The target was the small ribosomal subunit protein eS24 from Methanothermobacter thermautotrophicus.

Target sequence: MEINIIEEKENPLLNRKEIRFECLYEGESTPKVLEVKNKLVAMLDADKDLLVVDKIDQGFGEPRATGYAKIYESAEKLTEIEPEHVIKKNTEASEEEEEE

Starting nanobody, numbered sequentially along its chain: QLQLVETGGGLVKPGGSLRLSCVVSGFSEDYYYDAWVRQAPGKELEWVSTIISHNGNAYYEDSVRGRFTISTDNAKNTLYLQMSSLKPEDTAVYYCARAGFDFYGYDPETYPWGQGTQVTVSS

In silico complex, binder last:
Amino acid sequence: MEINIIEEKENPLLNRKEIRFECLYEGESTPKVLEVKNKLVAMLDADKDLLVVDKIDQGFGEPRATGYAKIYESAEKLTEIEPEHVIKKNTEASEEEEEE
Amino acid sequence: QLQLVETGGGLVKPGGSLRLSCVVSGFSEDYYYDAWVRQAPGKELEWVSTIISHNGNAYYEDSVRGRFTISTDNAKNTLYLQMSSLKPEDTAVYYCARAGFDFYGYDPETYPWGQGTQVTVSS
């Protein structure tokens, strides 16, 4: 899976960085939130606890998806602003299963 | 569709107070934030304050912290900005915003701002 950053911008209303990206996954399975999160953390040299992947939209008929991620200045800020269901999607281990 | 109506502006002397109101309609998301921004003549939009809908936490730009208070009513259809100790540099048109937490919830270039409410602080 290859990730390209399309756009980075600051949101001063929430004091966070907002990132739009695309995933290229030809010959692979559809990207999952935690797979994308771990890749973005590595690419951006970010703190795993400060980066949130909000959603991933699969392109029509192509091995390409677009997505949206956010980076906060602190874990306290992240937990104060983000809704619980978004935080849960970004938590690794047994709780990453969204179907349950 | 989202509609925002700002009111409560006016002419006030330095040190005075005003209370701005913003009536929000056409918004149905459960997770959102409300904000005030302002634009002084010849300047870009400047963030003033934000309040988070699900926990009530409020944040302020440094120059207004301690002087301005953001709040909402219980029905969350009216947003307020209580301004005190007003200074000439607070002179601006004030706009309110409400947005979801997704990436497309707020964009100052495409956001459907209302007419705004003029605040003028002068002797």

All structures and changes in binding described here were predicted by computer, not measured at the bench.

## Candidate 1: positions 104 and 110

The binder received Tyr104Phe and Thr110Asp, both in CDR3, and its predicted affinity held about steady. Tyr104 had hydrogen-bonded to the target's Arg20. Lacking the hydroxyl, phenylalanine instead lay against target residues including Lys9, Arg20 and Tyr68, and its backbone bonded to the target's Glu18, perhaps an even trade. Position 110 made no lasting contact in either form. Neither edit was kept.

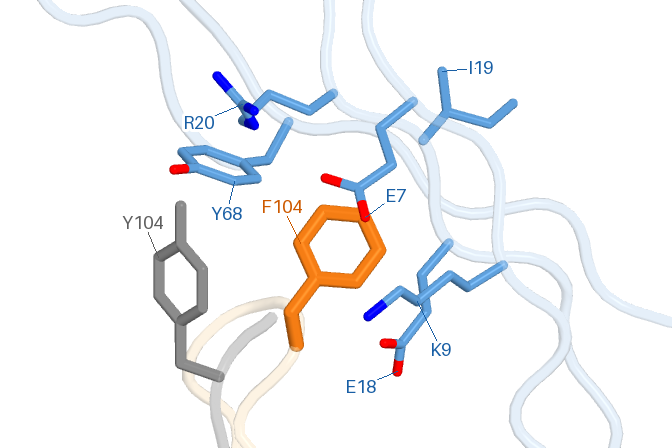
Tyr104Phe, with the old side chain (gray) overlaid on the new (orange), near target residues including Glu18, Arg20 and Tyr68 (blue). The close-ups each come from a single predicted structure, whose polar contacts are dashed; the description keeps to bonds found in a majority of the models.

## Candidate 2: positions 57 and 103

Binding after Asn57Tyr in CDR2 and Phe103Val in CDR3 was predicted to be about the same. Asn57 had only grazed the target's Glu80, whereas tyrosine rested on both Glu80 and Ile81. Valine gave up phenylalanine's packing against the target's Lys9, Glu18, Arg20 and Tyr68, but bonded to Tyr68 through its backbone. Gains may have offset losses, and the starting sequence remained the working design.

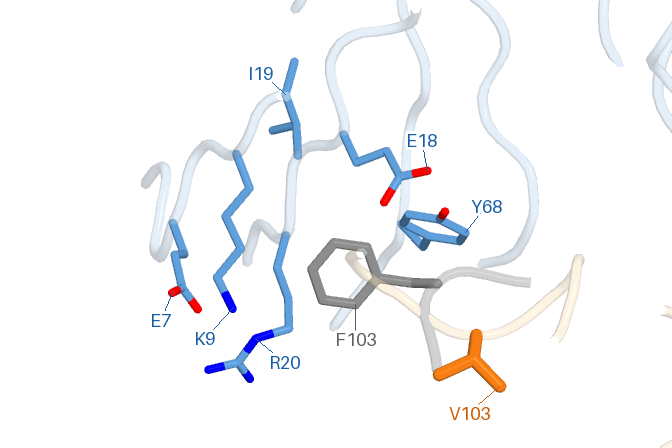
Phe103Val beside the target's Lys9, Glu18, Arg20 and Tyr68.

## Candidate 3: positions 101 and 106

The binder bearing Phe101Val and Tyr106Ile in CDR3 underperformed the working design in the prediction. Phe101 had touched the target's Leu14 and Ile81, and Tyr106 its Leu13. Smaller side chains might have covered these hydrophobic residues less well, but the new complex was too uncertain to tell. Both edits were dropped.

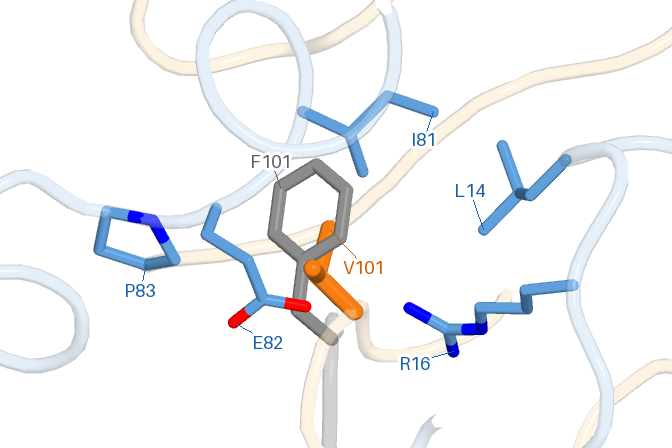
Phe101Val near the target's Leu14, Arg16 and Ile81.

## Candidate 4: positions 33 and 103

The variant with Tyr33Phe and Phe103Arg was expected to bind less strongly. Tyr33, in CDR1, had sat against the target's Leu13 and Leu14. One edit removed its hydroxyl, while the other put a positive charge where Phe103 had met the target's Lys9 and Arg20. Either could have hurt, but no reliable pose emerged, and neither was kept.

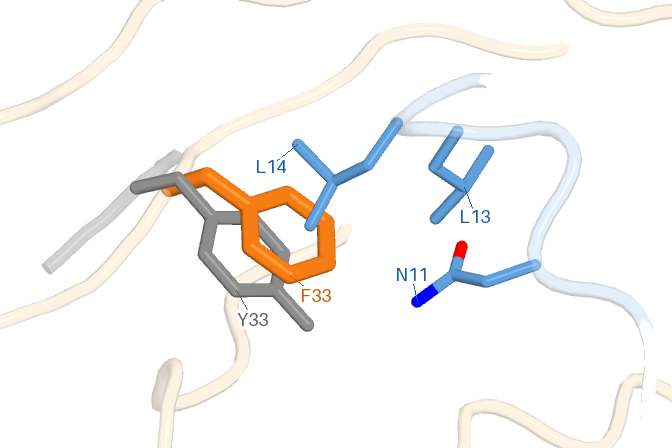
Tyr33Phe with the target's Asn11, Leu13 and Leu14.

## Candidate 5: positions 57 and 102

Asn57Arg and Asp102Phe were introduced together, and computed affinity fell. The original residues had merely brushed the target's Glu80 and Asp54, respectively. Both replacements were bulkier, but the binder could not be placed with confidence, so the contacts offered no explanation. The working design stood.

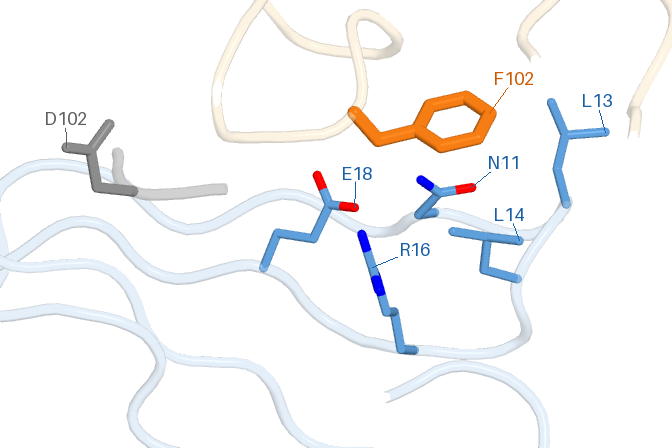
Asp102Phe, with the old binder overlaid on the new pose, near the target's Leu13, Leu14 and Arg16.

## Candidate 6: position 103

Modelled binding after Phe103Gly alone was weaker. Glycine removed the ring that had lain across the target's strands and gave the backbone more freedom. Either change may have been costly in this version of CDR3, although there was no dependable pose to inspect. The edit was set aside.

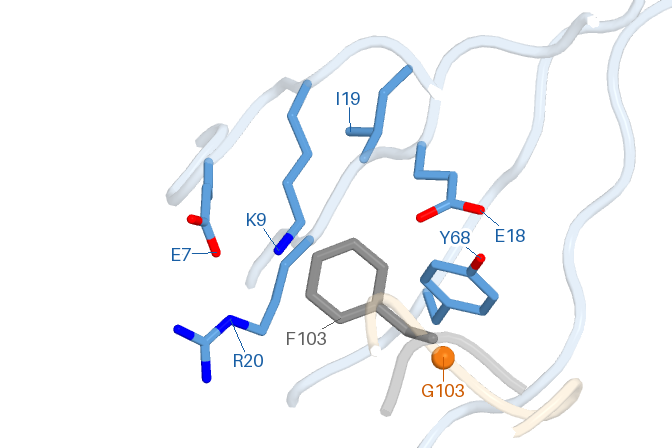
Phe103Gly beside the target's Lys9, Glu18, Arg20 and Tyr68.

## Candidate 7: positions 101 and 102

The binder carrying Phe101Ile and Asp102Ser was predicted to outperform the working design. Isoleucine lost the ring's packing but preserved the backbone hydrogen bond to the target's Arg16. Serine lightly touched the target's Asp54 and Lys70. Removing a negative charge near Asp54 plausibly eased repulsion, though neither edit was tested alone. Both entered the working design.

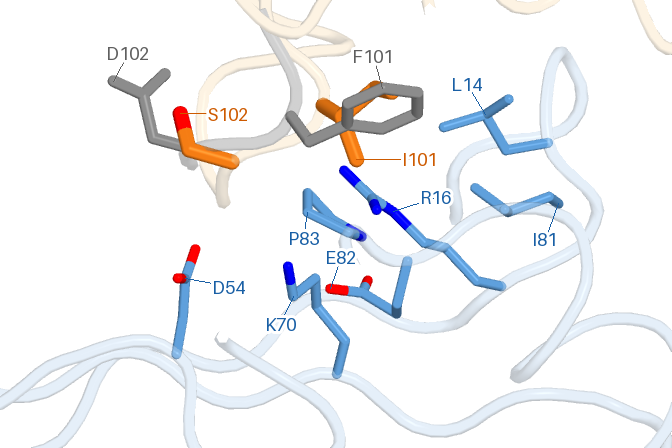
Phe101Ile and Asp102Ser among the target's Arg16, Asp54, Lys70 and Ile81.

## Candidate 8: positions 101 and 106

The Ile101Gly and Tyr106Leu variant probably bound less strongly, according to the prediction. Gly101 lost the bond to the target's Arg16, and Leu106 retained none of tyrosine's packing on the target's Asn11, Pro12 and Leu13. The binder shifted: its Glu29 formed a salt bridge with the target's Lys55, while its Tyr33 and Thr50 let go of Leu13. One or both of the replaced side chains seemed to have helped seat the binder, and both were retained.

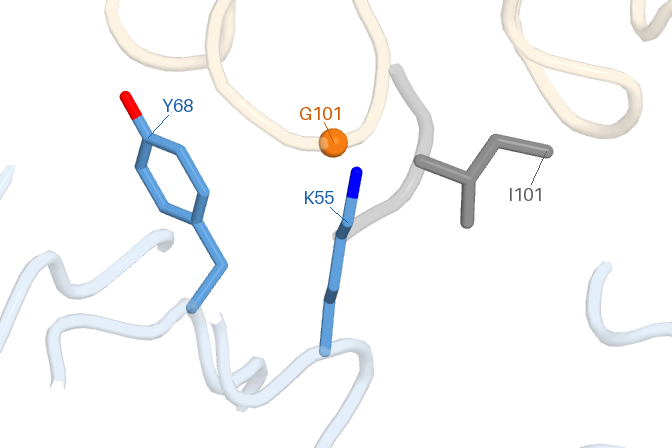
Ile101Gly, with the old binder overlaid on the new pose, near the target's Lys55 and Tyr68.

## Candidate 9: positions 57 and 103

The binder was modified by Asn57Ile and Phe103Gly, and its predicted affinity rose. Isoleucine packed against the target's Glu80, which asparagine had hardly reached. By now Phe103 was only skimming the target, and Gly103 formed a backbone hydrogen bond to the target's Asp54. The backbone of the binder's Ile101 gained one to the target's Lys70.

Phe103Gly had fared worse in candidate 6. The edits at 101 and 102 may since have made the ring dispensable, or Ile57 may have outweighed its loss. Both new edits were carried forward.

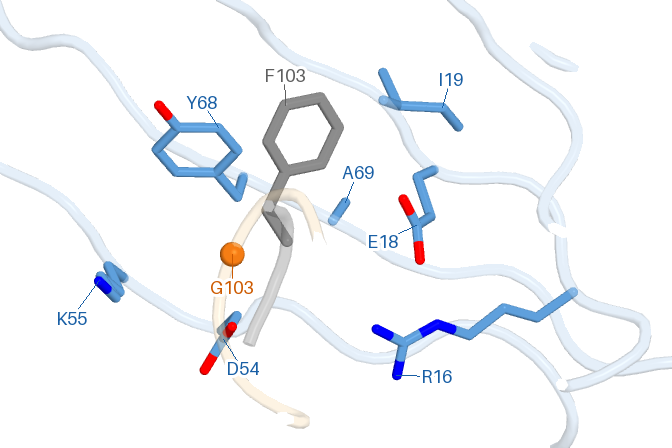
Phe103Gly near the target's Arg16, Glu18, Asp54 and Tyr68.

## Candidate 10: positions 55 and 101

Computed binding after Asn55Arg and Ile101His was essentially unchanged. In CDR2, Asn55 had hydrogen-bonded to the target's backbone at Glu80; arginine also reached the backbone at Thr79 and Glu82. Histidine leaned on the target's Ile81 but lost Ile101's backbone bonds to the target's Arg16 and Lys70. The effects may have cancelled, and the pair was not adopted.

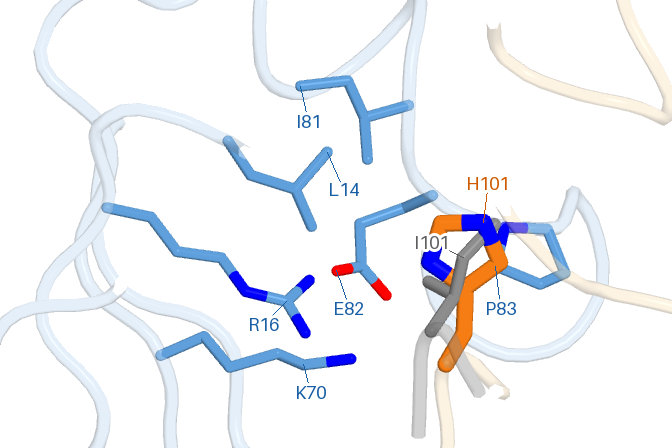
Ile101His among the target's Arg16, Lys70 and Ile81.

## Candidate 11: position 55

The binder bearing Asn55Arg alone outperformed the working design in the modelling. Arginine again bonded to the target's backbone at Thr79, Glu80 and Glu82, and lay against Glu80. Its long, positive side chain, rich in hydrogen-bond donors, likely suited the carbonyls exposed at the end of this helix. The comparison also implied that His101 had erased the benefit in candidate 10. Arg55 joined the working design.

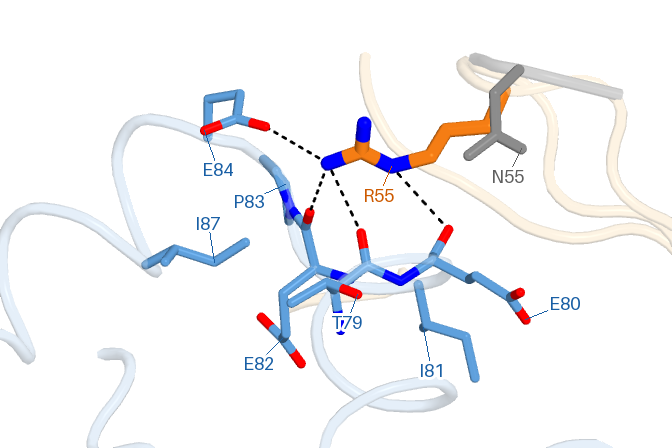
Asn55Arg beside the target's Thr79, Glu80 and Glu82.

## Candidate 12: positions 31 and 102

The Tyr31Gln and Ser102Lys variant was predicted to bind less strongly. In CDR1, glutamine kept tyrosine's contact with the target's Pro83 but not with His85. Lysine lost the hydrogen bond that Ser102 now made to the target's Asp54, and formed no salt bridge in return, perhaps because the target's Lys70 was also close. Either loss could have mattered, and both edits were discarded.

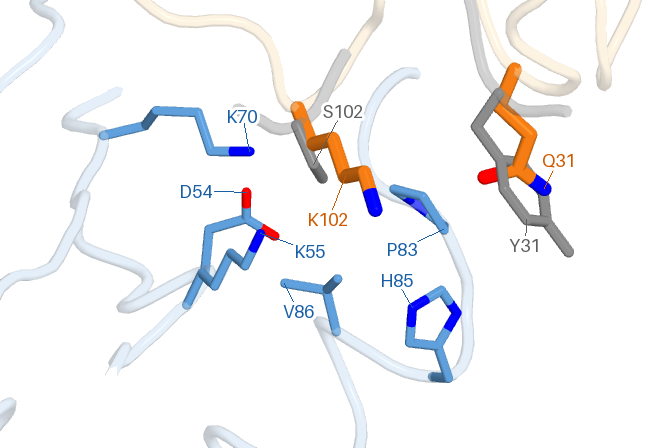
Tyr31Gln and Ser102Lys with the target's Asp54, Lys70, Pro83 and His85.

## Candidate 13: positions 50 and 59

Thr50Leu and Tyr59Ser altered CDR2, and modelled affinity fell sharply. Leucine touched the target's Leu13 but had no hydroxyl to bond to its backbone as threonine had. Serine lost tyrosine's packing on the target's Lys77 and Ile81, along with its hydrogen bond to Glu80. Loosening two regions at once could explain the large drop, though each edit's share was unknown. Neither was kept.

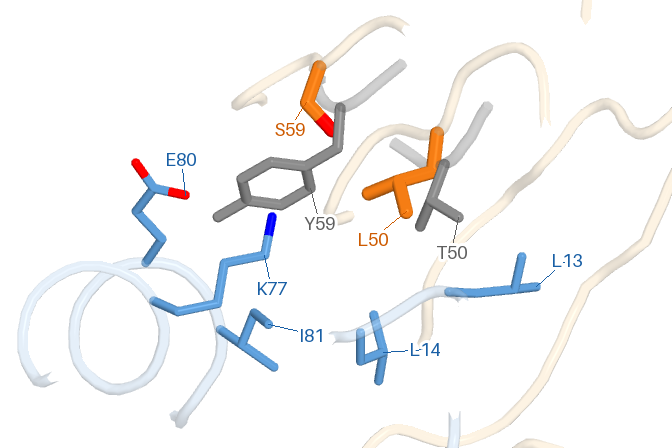
Thr50Leu and Tyr59Ser near the target's Leu13, Lys77, Glu80 and Ile81.

## Candidate 14: position 99

Binding after Ala99Ser in CDR3 was predicted to be weaker. Neither residue made steady contact with the target, and the binder's Tyr104 and Gly105 even gained interactions, so the contacts did not explain the result. Alanine stayed.

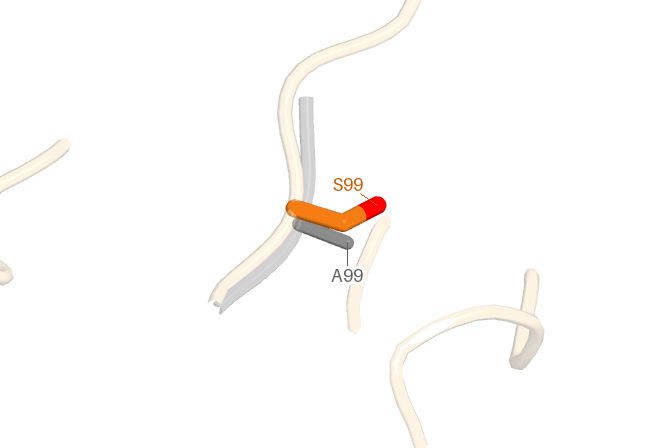
Ala99Ser, with no target residue close enough to be drawn.

## What the predictions favored

The best design was candidate 11, which carried Asn55Arg, Asn57Ile, Phe101Ile, Asp102Ser and Phe103Gly. It ranked far above the start in predicted binding, with moderate confidence in its interface.

Final sequence: QLQLVETGGGLVKPGGSLRLSCVVSGFSEDYYYDAWVRQAPGKELEWVSTIISHRGIAYYEDSVRGRFTISTDNAKNTLYLQMSSLKPEDTAVYYCARAGISGYGYDPETYPWGQGTQVTVSS

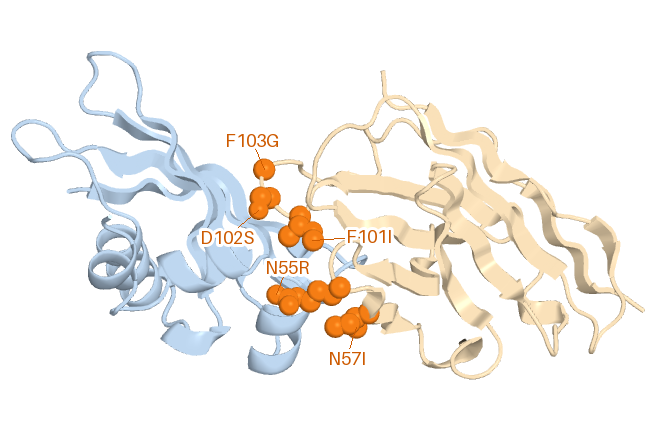
The final complex, with the target pale blue, the binder pale orange and the side chains that differ from the start as orange spheres.

The predictions favored a binder that surrounded the target's Leu13 with aromatic and hydrophobic side chains, here Tyr33, Ala35, Trp47 and Tyr106, while Thr50 bonded to that leucine's backbone. Along the target's stretch from Lys77 to His85, the preferred binder offered tyrosines at 31 and 59, isoleucines at 52 and 57, and hydrogen-bond donors in His54 and Arg55. Only Arg55 showed its benefit as a single edit.

In CDR3, the favored combination was isoleucine at 101, a small neutral serine at 102 and glycine at 103, near the target's Arg16, Asp54 and Lys70. The binder's Asp107 paired with the target's Lys9.

The predictions argued against histidine at 101, serine at 99 and glycine at 103 in the otherwise unedited binder. Paired edits also cautioned against charge or bulk at 102, losing the rings at 31 and 106, and above all replacing Thr50 and Tyr59 together.